User: The target is a bacterial ferredoxin: MRVEADQPKCVASGQCVLAAPDVFDQDDDGIVVVLDDHPEESMHDDVREAAAICPAAAIRLADK
The starting design is an 81-residue minibinder: SRNEIFEITKLALRPMIVKLMKYEFSKELEELLEEAKEADSFKDLMELFEELAELAEKVEDIGPKFMKVLNFQMRRVKANQ

A model of the two together, with the target as the first chain:
């Protein structure tokens, strides 16, 4: 799984950070930072939740 | 715009309350969740986030990033009041 964030779309809700705190963080403006763009399988459910709950749909997931 | 910021911030409130409820369910959190539905001003949001912060301080297992996210939301609300 590869994780990308569309930072221009991010609205600083912080929901991805709460859902997957080992994969996402936020900067001083609340904008998403991807900490781990190839997370271990054990984190995949949390990462999928983060992408689903993001109100701006700023998180993209790919199998590659 | 301030209207977009209000709506986005209001949208963050319920998921944060629900997240805290998963660690420690309480009548106070249930009431907070219902009050969040009726928030219609930045003042309302600030009061709700402050109550959430007080409740969250009692739940150490939720992790340090919960307060980081919460504090950012409160700063944004204060800047837009």
């Amino acid at each position: 799984m590869r994780v990308e964030a569309d930072q221009p779309k991010c609205v600083a809700s912080g929901q991805c950070v709460l859902a997957a705190p080992d994969v996402f963080d936020q900067d001083d403006d609340g904008i998403v930072v991807v900490l781990d763009d190839h997370p271990e399988e054990s984190m995949h459910d949390d990462v999928r939740e983060a992408a689903a709950i993001c109100p701006a749909a700023a998180i993209r997931l790919a199998d590659k | 715009s301030r209207n977009e910021i209000f709506e986005i911030t209001k949208l963050a409130l319920r998921p944060m309350i629900v997240k805290l409820m998963k660690y420690e369910f309480s009548k106070e959190l249930e009431e907070l969740l219902e009050e969040a539905k009726e928030a219609d001003s930045f003042k309302d949001l600030m009061e709700l986030f402050e109550e959430l912060a007080e409740l969250a301080e009692k739940v150490e297992d939720i992790g340090p990033k919960f307060m980081k996210v919460l504090n950012f939301q409160m700063r944004r609300v204060k800047a837009n009041q």
How does it sit on the target?

Reply: It uses its first and fourth helices. On helix 1, Ile8 lies against target Val11, and Pro15 against target Gln15 and Ile53. Met16 and Lys19 join Phe66 and Val69 of helix 4 around target Leu18. Also on helix 4, Lys65 and Lys68 form salt bridges with target Asp25, Phe72 covers target Ala12, Asp29 and Gly30, and Gln73 and Arg76 hydrogen-bond to the backbone of the target's Val11 to Ser13 loop. All structures and binding effects here are computed rather than measured.

User: Give a verdict on L11F: tighter, looser, or same binding?

Reply: The same, by prediction. Binder Leu11, on helix 1, has no lasting contact with the target. The larger phenylalanine reaches target Pro55, but that brings no clear benefit, so the starting design remains the baseline.

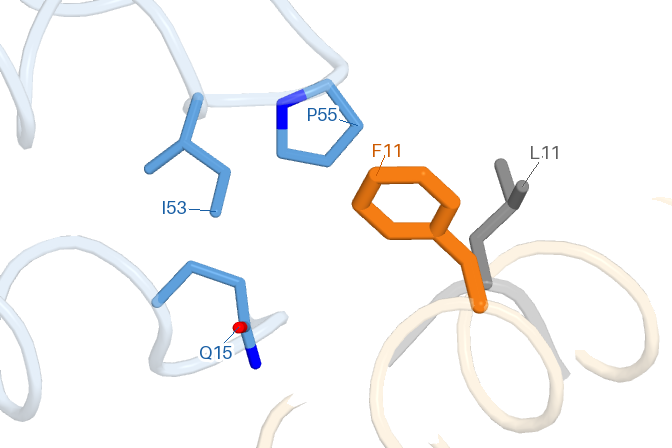
L11F near target Gln15, Ile53 and Pro55, with the old side chain gray, the new one orange and target residues blue. The close-ups each come from a single predicted structure, whose polar contacts are dashed; the description keeps to bonds found in a majority of the models.

User: Describe how the Q73H variant binds compared with the baseline.

Reply: It is predicted to bind more tightly. Binder Gln73 hydrogen-bonds to the backbone of target Ala12 and Ser13. Histidine keeps only the Ser13 bond but also rests against that residue, suggesting that a compact polar ring fits this loop well. Q73H is carried forward.

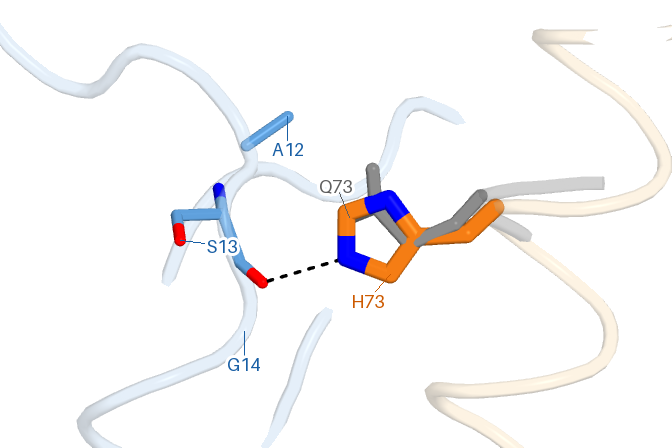
Q73H beside target Ala12, Ser13 and Gly14.

User: What happens to binding in the A12S variant?

Reply: It likely goes down. The binder's Ala12, on helix 1, only grazes target Ser13 and Gln15. Serine adds a hydrogen bond to the Ser13 backbone, but binder Lys19 loses its packing against target Leu18, and binder Lys65 its salt bridge to target Asp25. Those losses may outweigh the new bond.

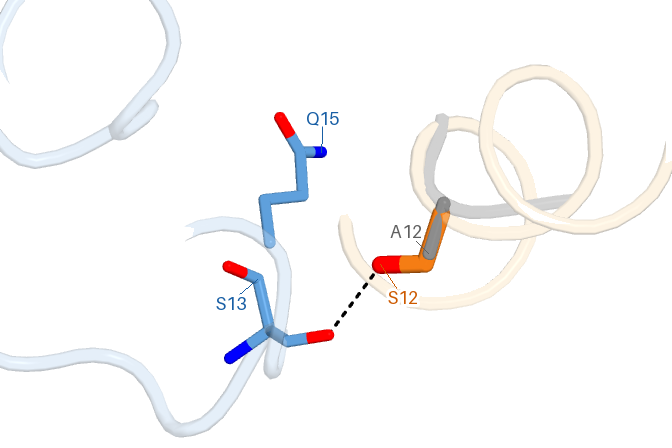
A12S beside target Ser13 and Gln15.

User: Say what M67R does to the interaction with the target.

Reply: Nothing notable; the interaction is expected to hold. Although binder position 67 is on helix 4, neither methionine nor arginine engages the target steadily. Met67 stays.

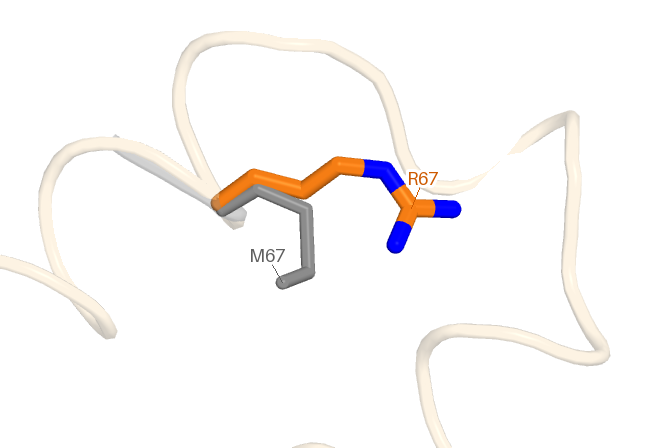
M67R, with no target residue close enough to draw.

User: Is binding tighter, looser, or the same with H73N?

Reply: Looser, in the prediction. Binder His73 bonds to and packs against target Ser13, whereas asparagine hardly reaches it, probably because it is too small. The salt bridge from binder Lys65 to target Asp25 also goes.

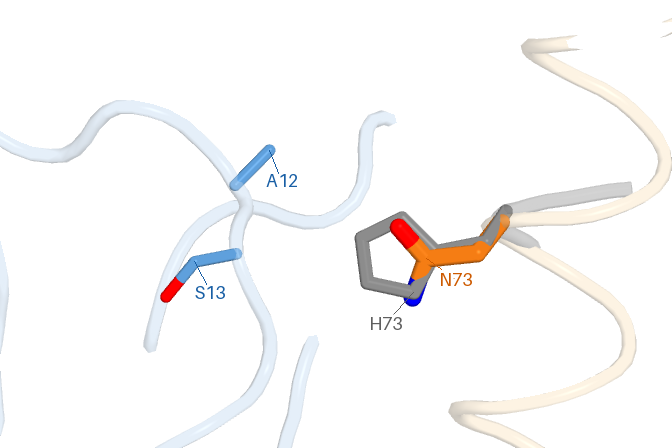
H73N beside target Ala12 and Ser13.

User: How does the Y23I variant bind relative to the baseline?

Reply: It is modelled to bind about as well. Neither side chain at this helix 1 position makes a stable target contact. Binder Pro64 newly meets target Pro21, without evident benefit, and Tyr23 is retained.

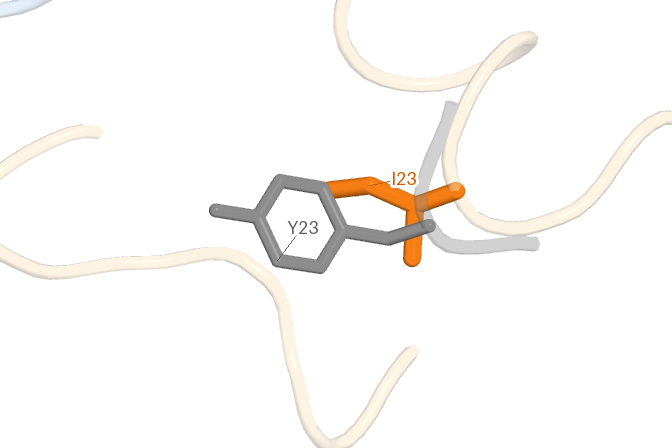
Y23I, with no target residue near enough to show.

User: What happens to binding with I8T+R75K?

Reply: It likely drops sharply. In the baseline, binder Ile8 lies against target Val11 and Ser13; threonine keeps only Val11. On helix 4, lysine gives up Arg75's faint contact with target Asp28. Binder Lys19 also stops packing against target Leu18, and binder Arg76 loses its bond to the target Val11 backbone. This round cannot apportion the damage between the mutations.

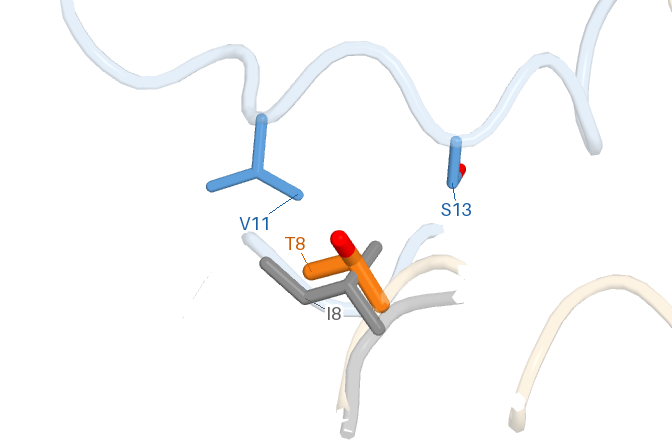
I8T beside target Val11 and Ser13.

User: Say what I8T alone does to the interaction.

Reply: It loosens the predicted interaction, though less than the pair does. Threonine here still touches target Val11 and Ser13. The backbone of binder Leu11 gains a hydrogen bond to target Gln15, while binder Lys65 loses its salt bridge. A smaller, more polar side chain is plausibly a poorer partner for the target's nonpolar Val11, so Ile8 stays.

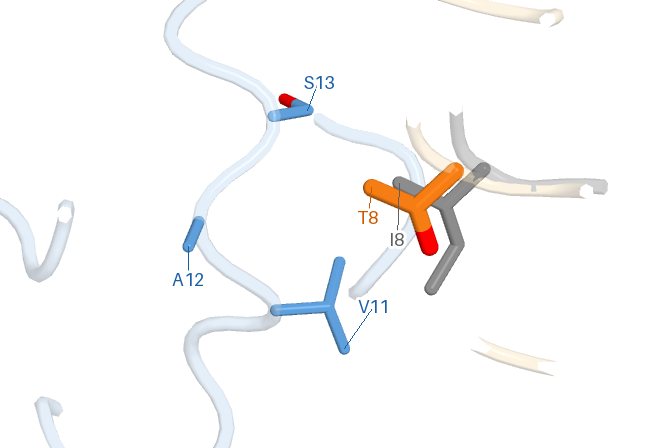
I8T beside target Val11, Ala12 and Ser13.

User: Give a verdict on V18P+M67F.

Reply: Looser, as computed. Neither binder position holds a target contact before or after, so the contacts do not explain this. Proline might distort helix 1, since it cannot donate a backbone hydrogen bond, but neither mutation is tried alone.

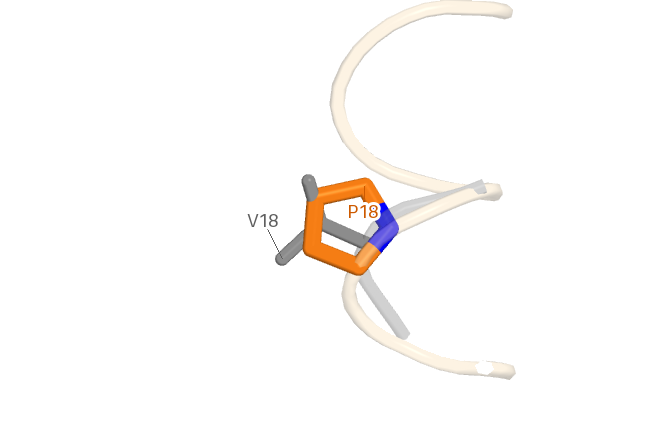
V18P, with no target residue within drawing range.

User: Describe how L11F+G63H binds compared with the baseline.

Reply: It is expected to bind more tightly. Two binder positions without regular target contact now take part: Phe11 lies against target Gln15 and Pro55, and His63, in the loop before helix 4, against target Pro21. Flat rings often pack well against proline, which may be the reason. L11F alone is neutral on the starting design, hinting that His63 matters, but G63H is never isolated. Both join Q73H in the baseline.

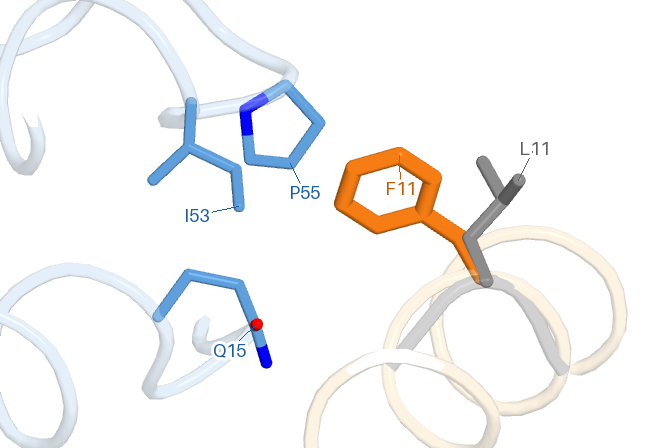
L11F beside target Gln15, Ile53 and Pro55.

User: What happens to binding with A12S on this baseline?

Reply: It likely stays put. Serine turns alanine's glancing contact into a hydrogen bond with target Ser13, while binder Lys19 again loses its packing against target Leu18. Gain and loss may cancel, and the baseline is unchanged.

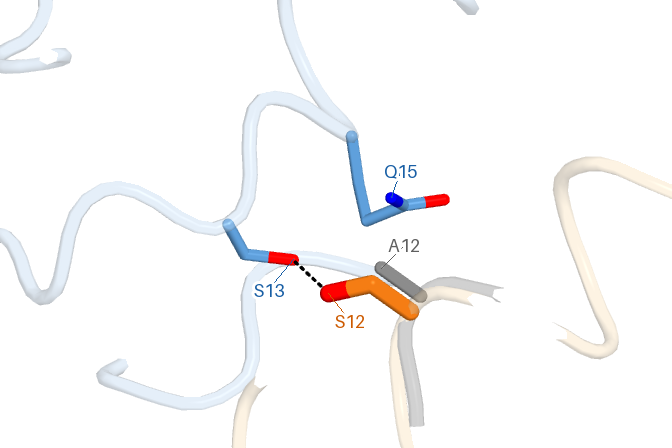
A12S near target Ser13 and Gln15.

User: Say what K19I+F66V does to the interaction.

Reply: It greatly loosens the modelled interaction. Both new side chains still touch target Leu18, but isoleucine cannot make binder Lys19's hydrogen bond to that residue's backbone, and valine offers much less surface than binder Phe66. Both replacements also branch near the backbone, which helices tend to disfavor. Any of these could contribute.

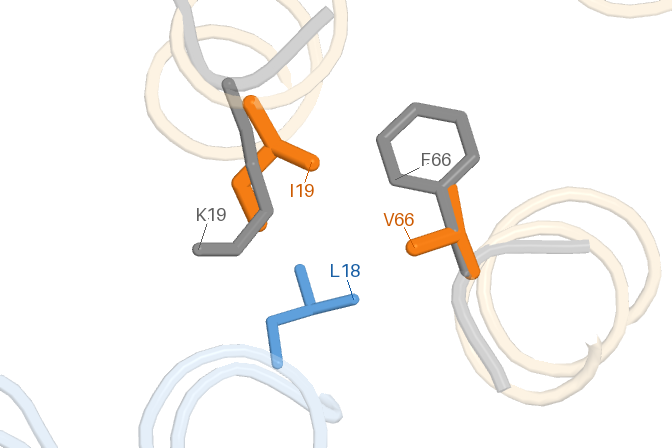
K19I+F66V around target Leu18.

User: Tighter, looser, or the same for A12S+P15G?

Reply: Tighter, by prediction. Where alanine only brushes the target, binder Ser12 now hydrogen-bonds to both the backbone and side chain of target Ser13. Binder Gly15 gives up most of proline's contact with target Gln15. Serine alone is neutral on this baseline, so removing the rigid proline may let helix 1 place it better, though P15G could also help independently. Both mutations are carried forward.

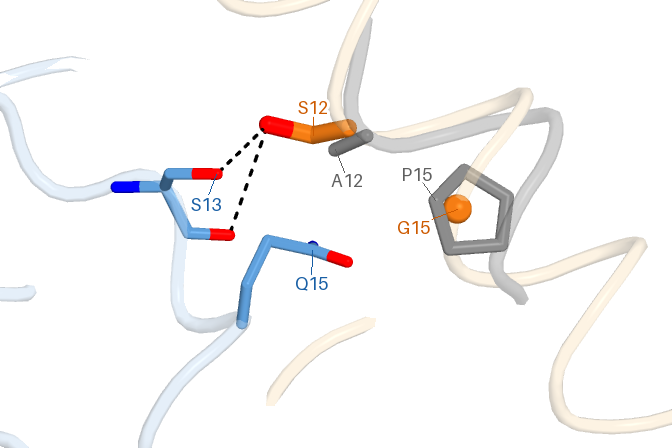
A12S+P15G beside target Ser13 and Gln15.

User: How does K19H+L48Y bind compared with that baseline?

Reply: It is predicted to bind about equally well. Binder His19 stays against target Leu18 but lacks lysine's bond to its backbone. Position 48, on binder helix 3, has no persistent target contact as leucine or tyrosine. Neither mutation is kept.

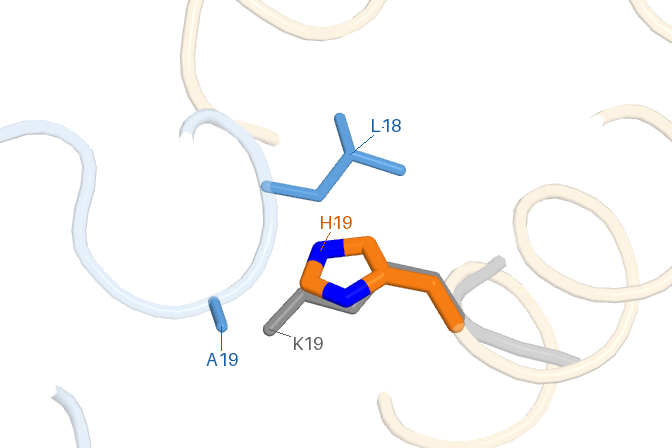
K19H beside target Leu18 and Ala19.

User: What happens to binding with K19H alone?

Reply: It likely stays level, and Lys19 remains. Histidine again preserves the packing against target Leu18 without the hydrogen bond. That bond therefore seems dispensable, at least with histidine there, and its loss is unlikely to be the whole explanation for K19I+F66V.

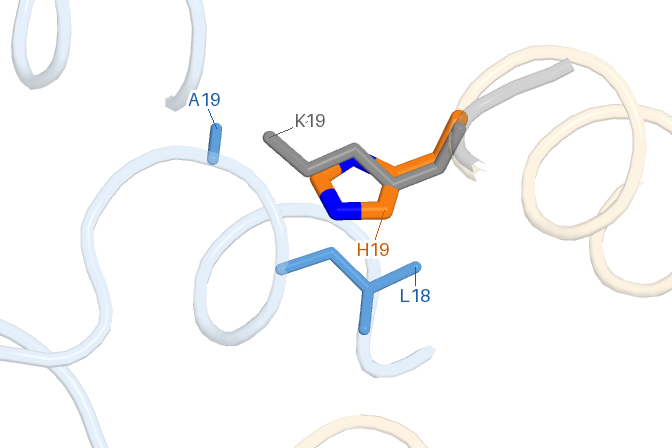
K19H near target Leu18 and Ala19.

User: Say what F11I+R76K does to the interaction.

Reply: It is expected to loosen it. Binder Ile11 scarcely reaches target Pro55, which phenylalanine covers. Binder Lys76 loses arginine's bonds to the backbone of target Val11 and Ala12, perhaps because a single amine cannot span them as arginine's broad tip does. Binder Ser12 also loses its bond to the target Ser13 side chain, and binder Lys19 its packing against target Leu18. Either mutation could be responsible.

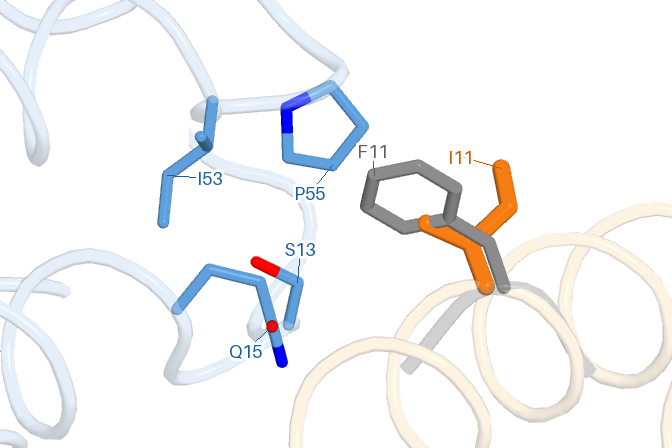
F11I near target Ser13, Gln15, Ile53 and Pro55.

User: Give a verdict on F72Y+H73Y.

Reply: Far looser, as modelled. Binder Tyr72 trades phenylalanine's packing against target Ala12 and Asp29 for bonds to the backbone of target Asp29 and Gly30. Binder Tyr73 keeps histidine's contacts and adds bonds to target Gln26 and the backbone of target Ala12 and Gly14. Elsewhere, binder Phe11 gains target Ser13 and Gln15, and binder His63 bonds to target Asp22, but the binder's Ser12 loses a bond and its Lys19 and Lys65 lose packing. The bulkier rings may shift the binder out of place, and new hydrogen bonds need not repay the cost of taking polar groups out of water.

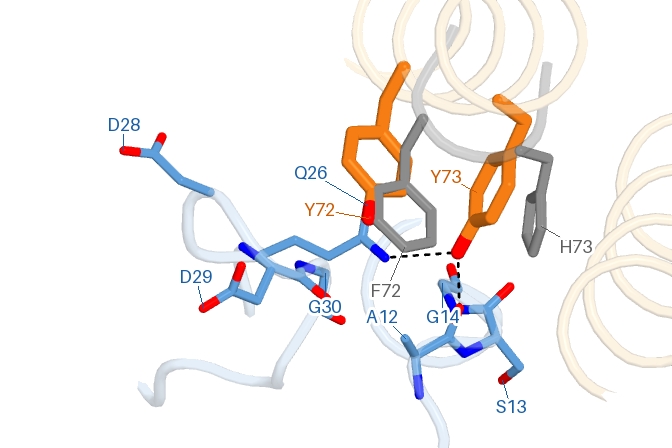
F72Y+H73Y among target Ala12, Ser13, Gly14, Gln26, Asp28, Asp29 and Gly30.

User: Describe how the F66I variant binds compared with the baseline.

Reply: It is predicted to bind more weakly. Isoleucine touches target Leu18, as phenylalanine does, and binder Phe11 gains target Gln15 and Ile53. However, binder Ser12, Lys65 and Arg76 lose hydrogen bonds to target Ser13, Phe24 and Ala12, respectively. The Phe66 ring may set how the whole binder sits, which would also fit the K19I+F66V result.

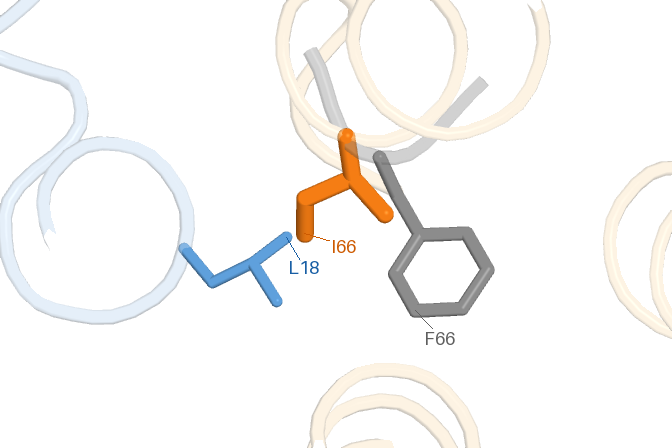
F66I beside target Leu18.

User: Which design comes out best overall?

Reply: The one carrying L11F+A12S+P15G+G63H+Q73H: SRNEIFEITKFSLRGMIVKLMKYEFSKELEELLEEAKEADSFKDLMELFEELAELAEKVEDIHPKFMKVLNFHMRRVKANQ
Its predicted binding is far better than the starting design's, and its interface is modelled with confidence.

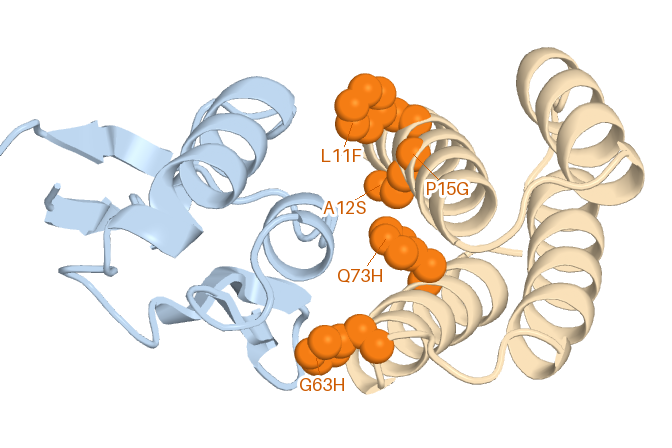
The final complex, with the target pale blue, the binder pale orange and the side chains that differ from the start as orange spheres.

User: What does this target want from a binder?

Reply: The predictions favor nonpolar cover for target Leu18, supplied by binder Met16, Val69 and an aromatic Phe66, with lysine or histidine at position 19. Nearby, the best design retains the positive Lys65 and Lys68 opposite target Asp25, though no round varies them.

Along the target's Val11 to Ser13 loop, they favor a close fit with bonds to the backbone. On the binder, that means nonpolar Ile8 and Phe72, histidine at 73, arginine at 76, and serine at 12 when paired with glycine at 15. Rings at binder positions 11 and 63, introduced together, extend the interface over target Pro55 and Pro21.

They disfavor threonine at binder position 8, asparagine at 73 and isoleucine at 66, as well as the pairs V18P+M67F and F11I+R76K, and especially I8T+R75K, K19I+F66V and F72Y+H73Y. The mutations tried at binder positions 23, 48 and 67, which lack target contacts, offer no predicted gain. Extra hydrogen bonds appear worthwhile only when the surrounding contacts survive.